Substitutions in a minibinder directed at acyl carrier protein

The target is a bacterial acyl carrier protein.

Target sequence: MEVQNPPVKEISAVEIQDWIVAYLADLLETEPEEIDVTIPFDRYGLDSSAAVGLTGDLENWLGTEVEPTLLYDYPTVEALVEHLNSQLKAKR

Starting binder sequence: SSYEEYEERRAKFALAILIFLFNLLAKEKGFDYSLNVTDEEVFGMSKDEVKYYYNTIVNYLKSKGVSDDEIEKRLGKALSAVYEVFLQ

Predicted structure:
């Protein structure tokens, strides 16, 4: 079994980005290096069910609310990571 | 302009999310109704078609007695994102 995000560890912006990039790479059946963190999610062809699934899994991992409409507000991996990192810092 | 096209595509993404969340809510409530619209079809919609689906979702939920508070709680952000671009 893989080690899950420990309940007491602080999750960094780099870890959030790596997680999302890995998720998208698996979803799109490509390599993580092919994921451009600066292009909008709709350019990938990310469907609405995948958006709901992605944000649900992020919520479970990060321990904070992640609504699917955040992909509207922060439409790139880069923007979403910056937002989530700020959200987690404010929580501390 | 390309900026306006980007804004419209982003709002269509919000409509795709809205349709998915609507279908989930309808299933949870036991309603025998869903919208069979793919994300690809959403991105190909005219402005009038976007308005039609927005109004269809809202009117259906009200007709089934779903409160304004529950609609806002479950769908409100997606509804607002579509409305601000296509229904203002």
């Amino acid at each position: 079994m893989e080690v899950q995000n420990p309940p007491v560890k602080e999750i960094s912006a780099v870890e959030i980005q790596d997680w999302i990039v890995a998720y998208l790479a698996d979803l799109l059946e490509t390599e993580p290096e092919e994921i451009d963190v600066t292009i909008p999610f709709d350019r990938y062809g990310l469907d609405s069910s995948a958006a709901v699934g992605l944000t649900g899994d992020l919520e479970n991992w990060l321990g904070t609310e992640v609504e699917p409409t955040l992909l509207y507000d922060y439409p790139t991996v880069e923007a979403l990571v910056e937002h989530l990192n700020s959200q987690l810092k404010a929580k501390r | 302009s390309s900026y306006e096209e980007y804004e419209e595509r982003r709002a269509k993404f919000a409509l795709a999310i809205l349709i998915f969340l609507f279908n989930l809510l309808a299933k949870e409530k036991g309603f025998d109704y869903s919208l069979n619209v793919t994300d690809e079809e959403v991105f190909g919609m005219s402005k009038d078609e976007v308005k039609y689906y927005y109004n269809t979702i809202v009117n259906y939920l009200k007709s089934k007695g779903v409160s304004d508070d529950e609609i806002e709680k479950r769908l409100g952000k997606a509804l607002s994102a579509v409305y601000e671009v296509f229904l203002q």

All structures and outcomes described here are computed predictions, not laboratory measurements.

The first candidate changes E to L at position 72, in binder helix 4, and predicted binding is unchanged. Neither side chain keeps a contact with the target, which may explain why the lost charge matters little. The starting design remains the incumbent, the best design so far.

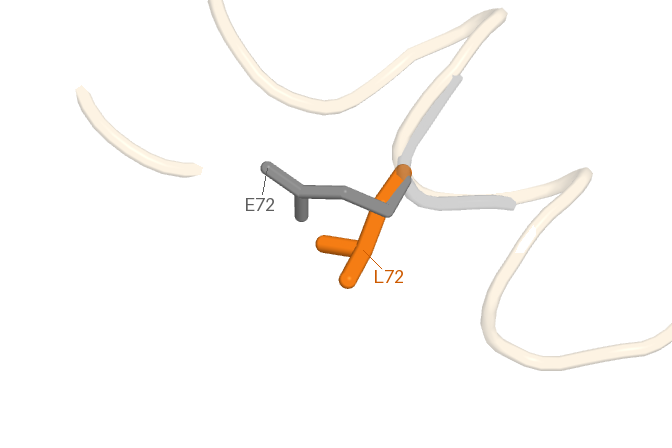
E to L at binder position 72, with the old side chain in gray overlaid on the new in orange; target residues, blue in other close-ups, are too distant to appear. Dashes in these pictures mark polar contacts in a single prediction; the text goes by what most predictions agree on, which may be fewer bonds.

Combining F to W at position 20, in helix 1, with K to I at position 77, in helix 5, is predicted to weaken binding. In the incumbent, F20 rests against target S49 and V52, and K77 forms a salt bridge with target E67. The candidate cannot be placed reliably, and either the larger ring or the lost charge could be responsible.

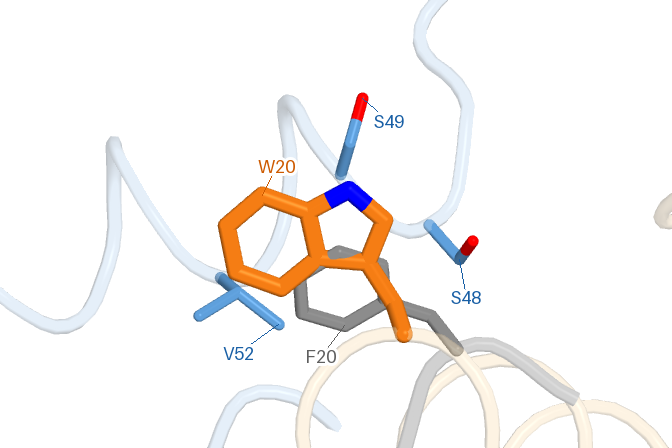
F to W at position 20, with target S48, S49 and V52.

With L to Y at position 21 and D to N at position 39, predicted affinity falls. L21, in helix 1, touches target V52, while D39, in helix 2, hydrogen bonds to target S48. Asparagine should relieve repulsion from the nearby target D47, but it is a weaker hydrogen bond acceptor, and tyrosine adds bulk. The modelled complex is too uncertain to separate these effects.

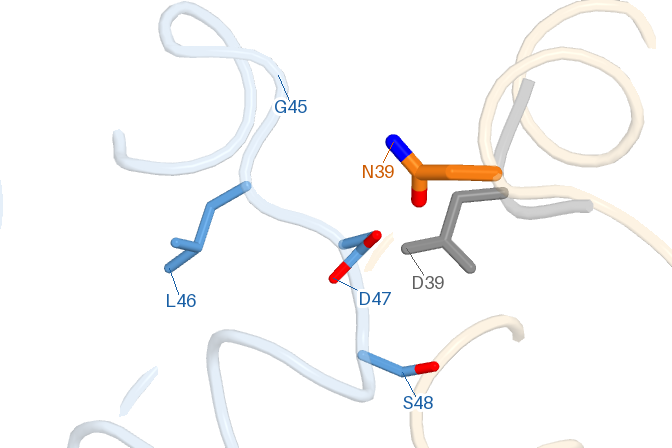
D to N at position 39, with target G45, L46, D47 and S48.

Changing A to V at position 26, in helix 1, leaves predicted binding about level. Neither residue engages the target steadily. Binder R10 gains a hydrogen bond to the backbone of target Y72, without evident benefit, and the incumbent stays.

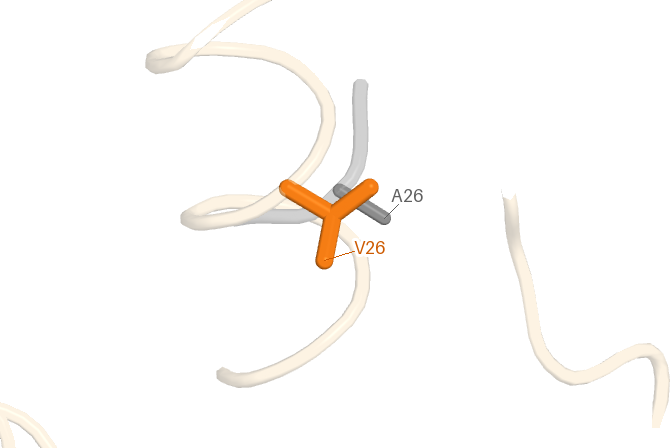
A to V at position 26, with no target residue near enough to draw.

The candidate carrying F to L at position 20 and D to Y at position 39 comes out behind in the prediction. Its placement is uncertain. Removing the carboxylate that hydrogen bonds to target S48 is a plausible cause, although the leucine is not tested alone.

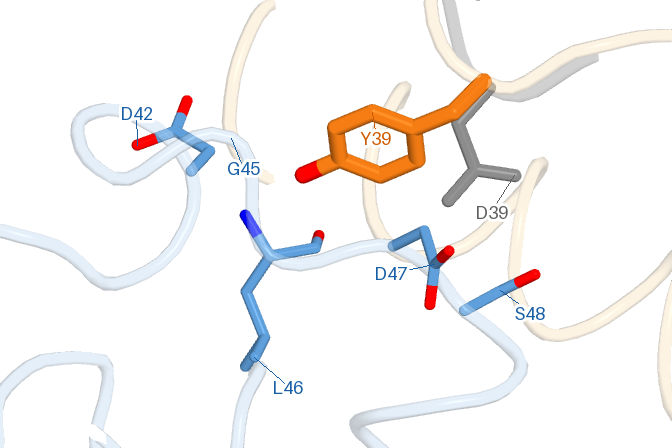
D to Y at position 39, overlaid on the incumbent's pose, with target D42, D47 and S48.

On its own, F to V at position 20 is predicted to strengthen binding greatly. Valine keeps the contacts with target S49 and V52 and adds S48, while binder D39 stops pressing against target D47. A compact side chain probably seats helix 1 better, and may also ease the meeting of two negative charges. This candidate becomes the incumbent.

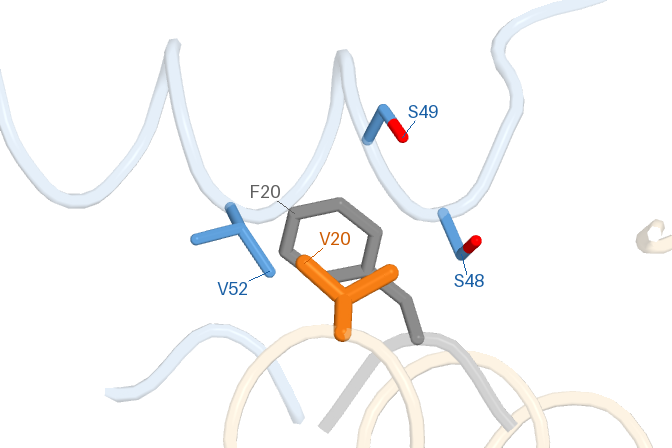
F to V at position 20, with target S48, S49 and V52.

Predicted affinity falls sharply with R to F at position 10 and I to P at position 17, both in helix 1. The incumbent's R10 forms a salt bridge with target D73, and its I17 lies against target P68 and T69. No dependable binding mode emerges. Phenylalanine cannot pair with a charge and proline tends to break helices, so both are suspect.

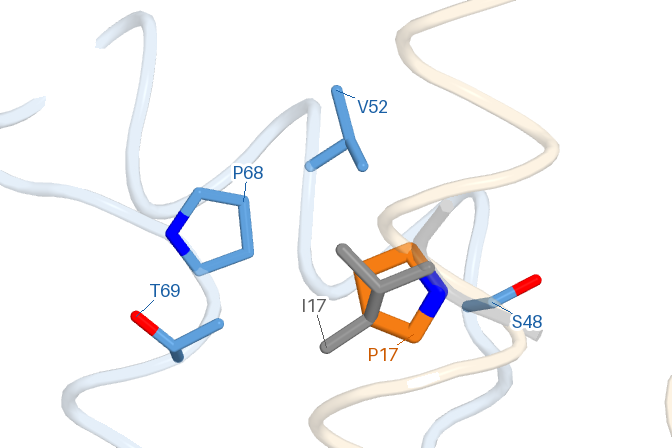
I to P at position 17, with target S48, V52, P68 and T69.

Substituting F to M at position 13, in helix 1, makes no clear difference to the prediction and is not kept. Methionine retains contact with target Y72 but loses S48, while binder I17 now reaches Y72 too. A flexible hydrophobic chain seems able to stand in for the ring.

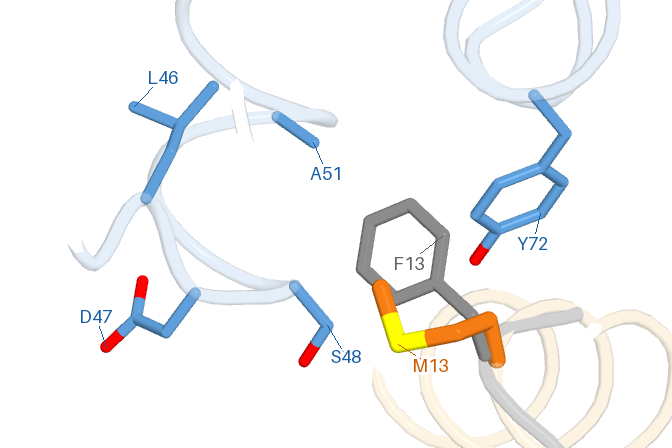
F to M at position 13, with target S48, A51 and Y72.

Predicted binding is also unchanged by Y to R at position 6 with K to N at position 64, so the incumbent stands. Position 6, in helix 1, only grazes target Y72 with either side chain, and position 64, in helix 3, makes no lasting contact.

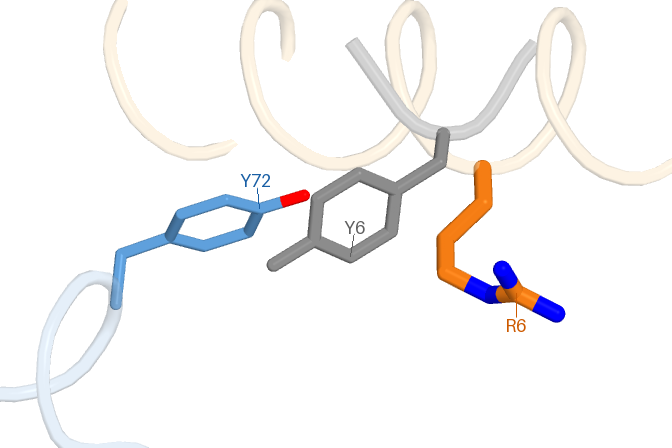
Y to R at position 6, with target Y72.

A candidate pairing R to F at position 10 with I to Y at position 17 is expected to be a weaker binder. The tyrosine spreads across target S48, A51, V52, T69 and Y72. However, the salt bridge to target D73 disappears, and binder K77 no longer lies against target E67. The broader contact apparently fails to repay these losses.

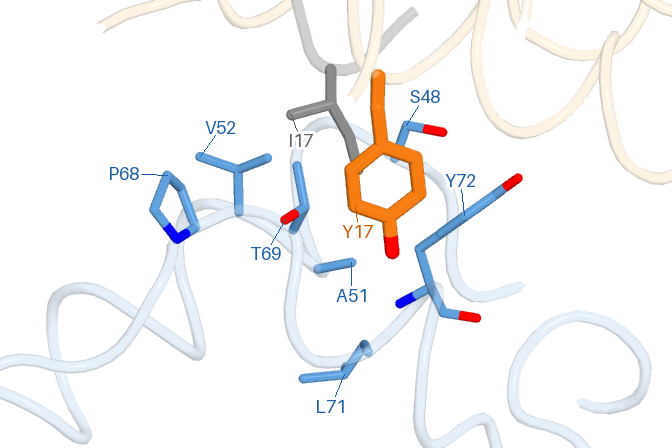
I to Y at position 17, with target S48, A51, V52, T69 and Y72.

Together, A to L at position 14 and D to P at position 39 greatly reduce predicted binding. L14 gives helix 1 new contacts with target T69 and Y72, but proline merely brushes target S48 and makes none of aspartate's hydrogen bonds. Binder R10 also loses its salt bridge, and binder F13 leaves target Y72. Lost polar anchoring and crowding near Y72 could both contribute.

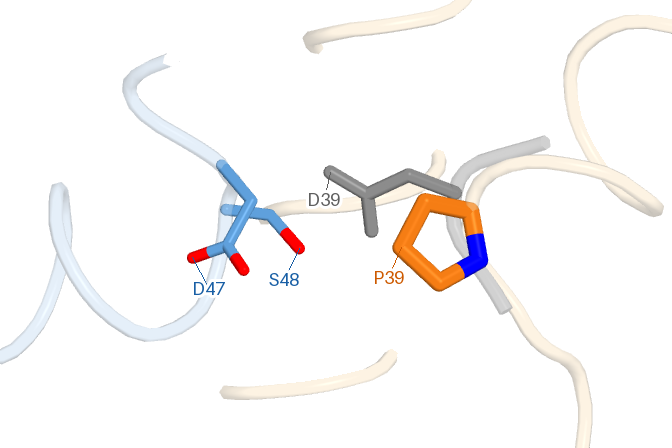
D to P at position 39, with target D47 and S48.

With L to Y at position 24 and A to I at position 81, predicted affinity rises substantially. In helix 1, Y24 settles against target V52, which leucine hardly reached. In helix 5, I81 meets target T69, where alanine had no stable contact. Either larger side chain may fill unused space, and both pass into the new incumbent.

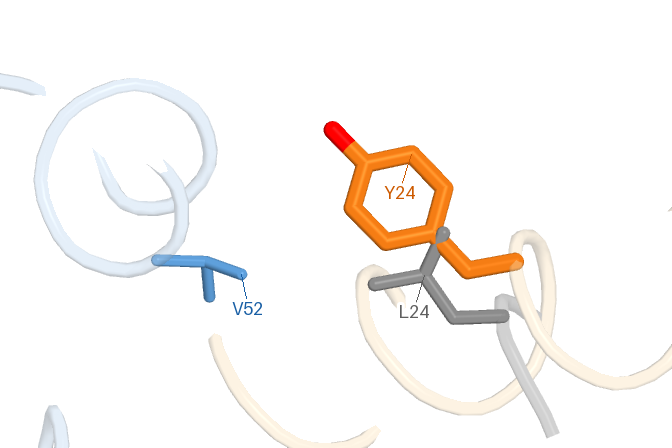
L to Y at position 24, with target V52.

The combination of F to H at position 13 and D to R at position 39 comes out far behind in the prediction. It puts a more polar ring where F13 met target Y72, and a long cation where D39 hydrogen bonded to target S48. Either could be disruptive, but the pose is too doubtful to assign new contacts.

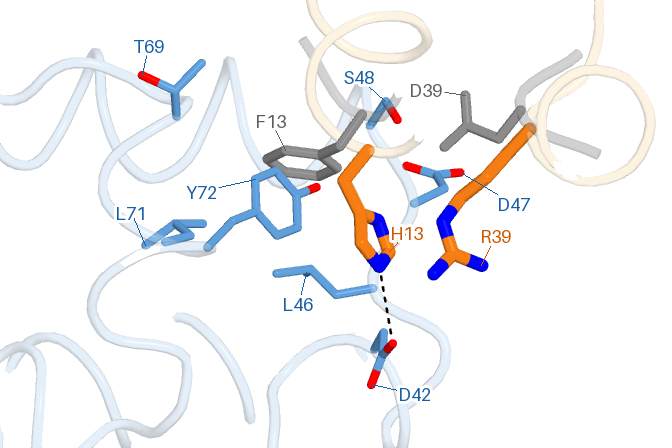
F to H at position 13 and D to R at position 39, with target D47, S48 and Y72.

Predicted binding is improved by I to V at position 17 with Y to L at position 24. Isoleucine touched target S48, V52 and P68, whereas valine keeps only P68, and the restored L24 scarcely reaches V52. The thinner contacts do not explain the gain, though valine may fit with less strain. This candidate becomes the incumbent, retaining I81 and showing that Y24 is dispensable in this setting.

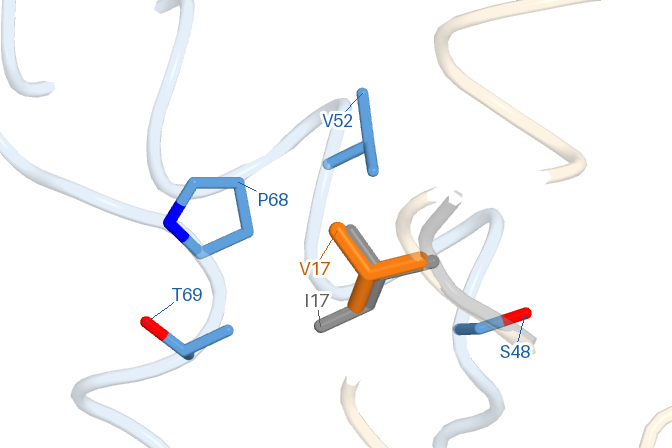
I to V at position 17, with target S48, V52, P68 and T69.

Introducing K to S at position 73, in helix 4, and G to K at position 76, in the following loop, leaves predicted affinity much the same. Binder position 73 has no steady partner either way. K76 forms a salt bridge with target E59 and leans on E67, but exposed ion pairs often gain little against competing water. Neither substitution is carried forward.

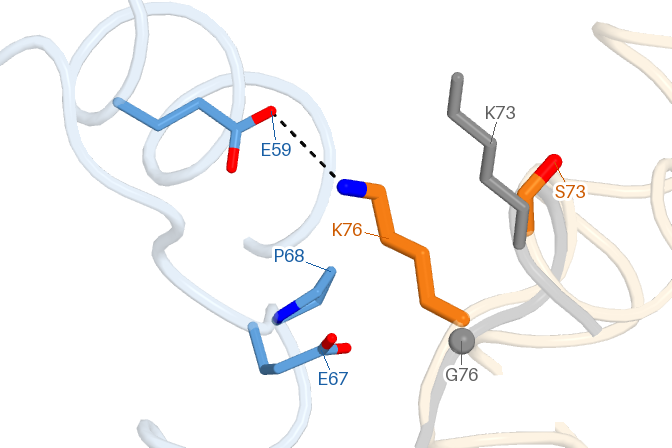
G to K at position 76 and K to S at position 73, with target E59, E67 and P68.

The candidate with V to F at position 17 and K to R at position 77 is expected to be a much weaker binder. In the incumbent, V17 meets target P68 and K77 has a backbone hydrogen bond with target E67. The candidate finds no trustworthy arrangement. Crowding by the ring would agree with the earlier tyrosine result, but arginine may share the blame.

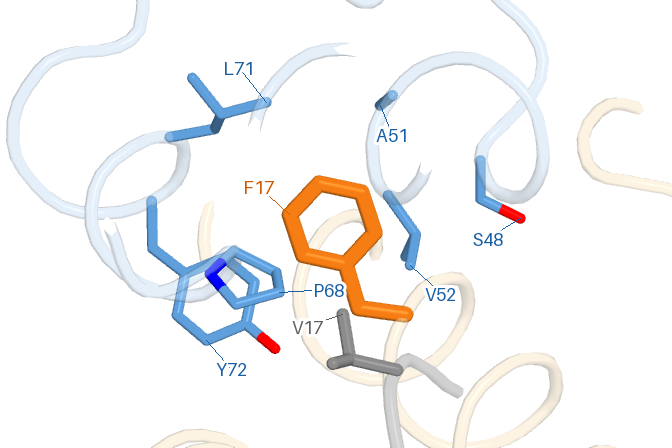
V to F at position 17, with target S48, V52, P68 and Y72.

Alone, V to A at position 17 is predicted to weaken binding severely. Alanine still touches target P68, but binder K77 loses its hydrogen bond with target E67 and pairs with target E65. Valine's branched side chain probably fills space that alanine cannot, keeping neighbouring contacts in register.

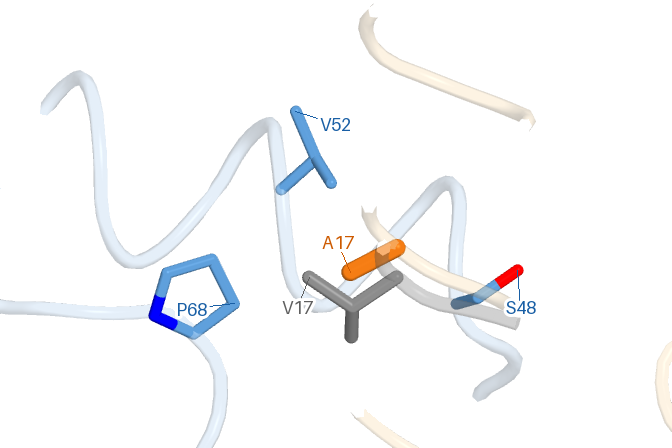
V to A at position 17, with target S48, V52 and P68.

With Y to L at position 6 and F to L at position 13, predicted affinity drops steeply. The incumbent's Y6 lies against target Y72 and hydrogen bonds to D73, and leucine does neither. L13 keeps target Y72 but loses T69, and binder R10 also slips off Y72. Poorer coverage of that ring is a likely cause, though neither substitution is isolated.

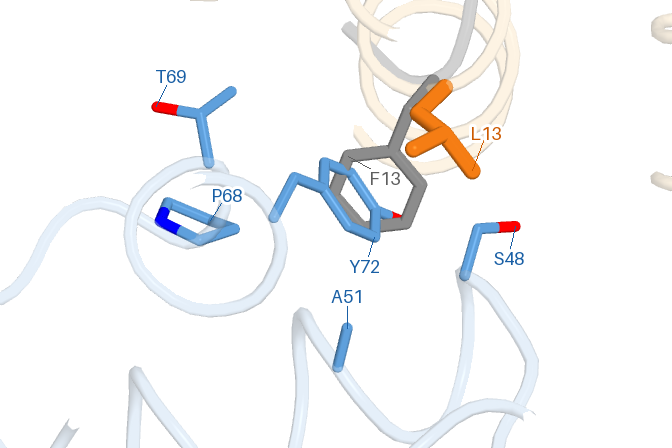
F to L at position 13, with target P68, T69 and Y72.

The best design overall carries I to V at position 17, F to V at position 20 and A to I at position 81. It comes out far ahead of the start in the prediction, with a confidently modelled interface.

Final binder sequence: SSYEEYEERRAKFALAVLIVLFNLLAKEKGFDYSLNVTDEEVFGMSKDEVKYYYNTIVNYLKSKGVSDDEIEKRLGKALSIVYEVFLQ

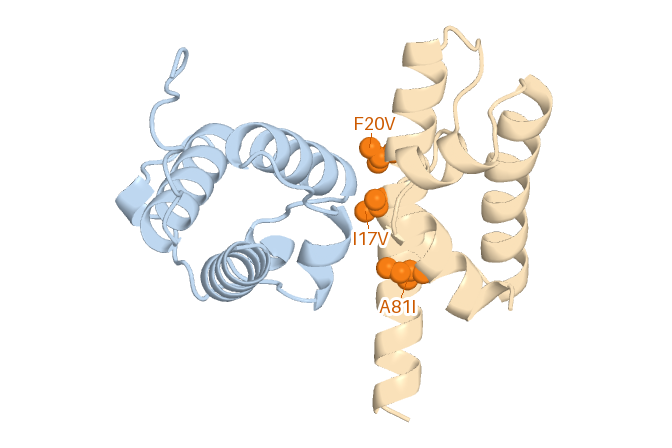
The final complex, with the target pale blue, the binder pale orange and side chains that differ from the start as orange spheres.

Against this target, the predictions favor compact hydrophobic side chains in the middle of binder helix 1: V20 against target S48, S49 and V52, and V17 against target P68, with L21 also on target V52. Single substitutions give the clearest evidence, preferring valine to phenylalanine at position 20 and to alanine at position 17. Earlier in that helix, Y6, R9, R10 and F13 surround target Y72, with Y6 and R10 providing polar partners for target D73. Methionine is tolerated at position 13.

Outside helix 1, the favored binder keeps D39 for hydrogen bonds to target S48, K77 beside target E67 and hydrophobic I81 on target T69. Evidence from paired substitutions argues against rings or proline at position 17 and against replacing R10, D39 or K77. The predictions favor a close fit that preserves these polar anchors over extra contacts gained at their expense.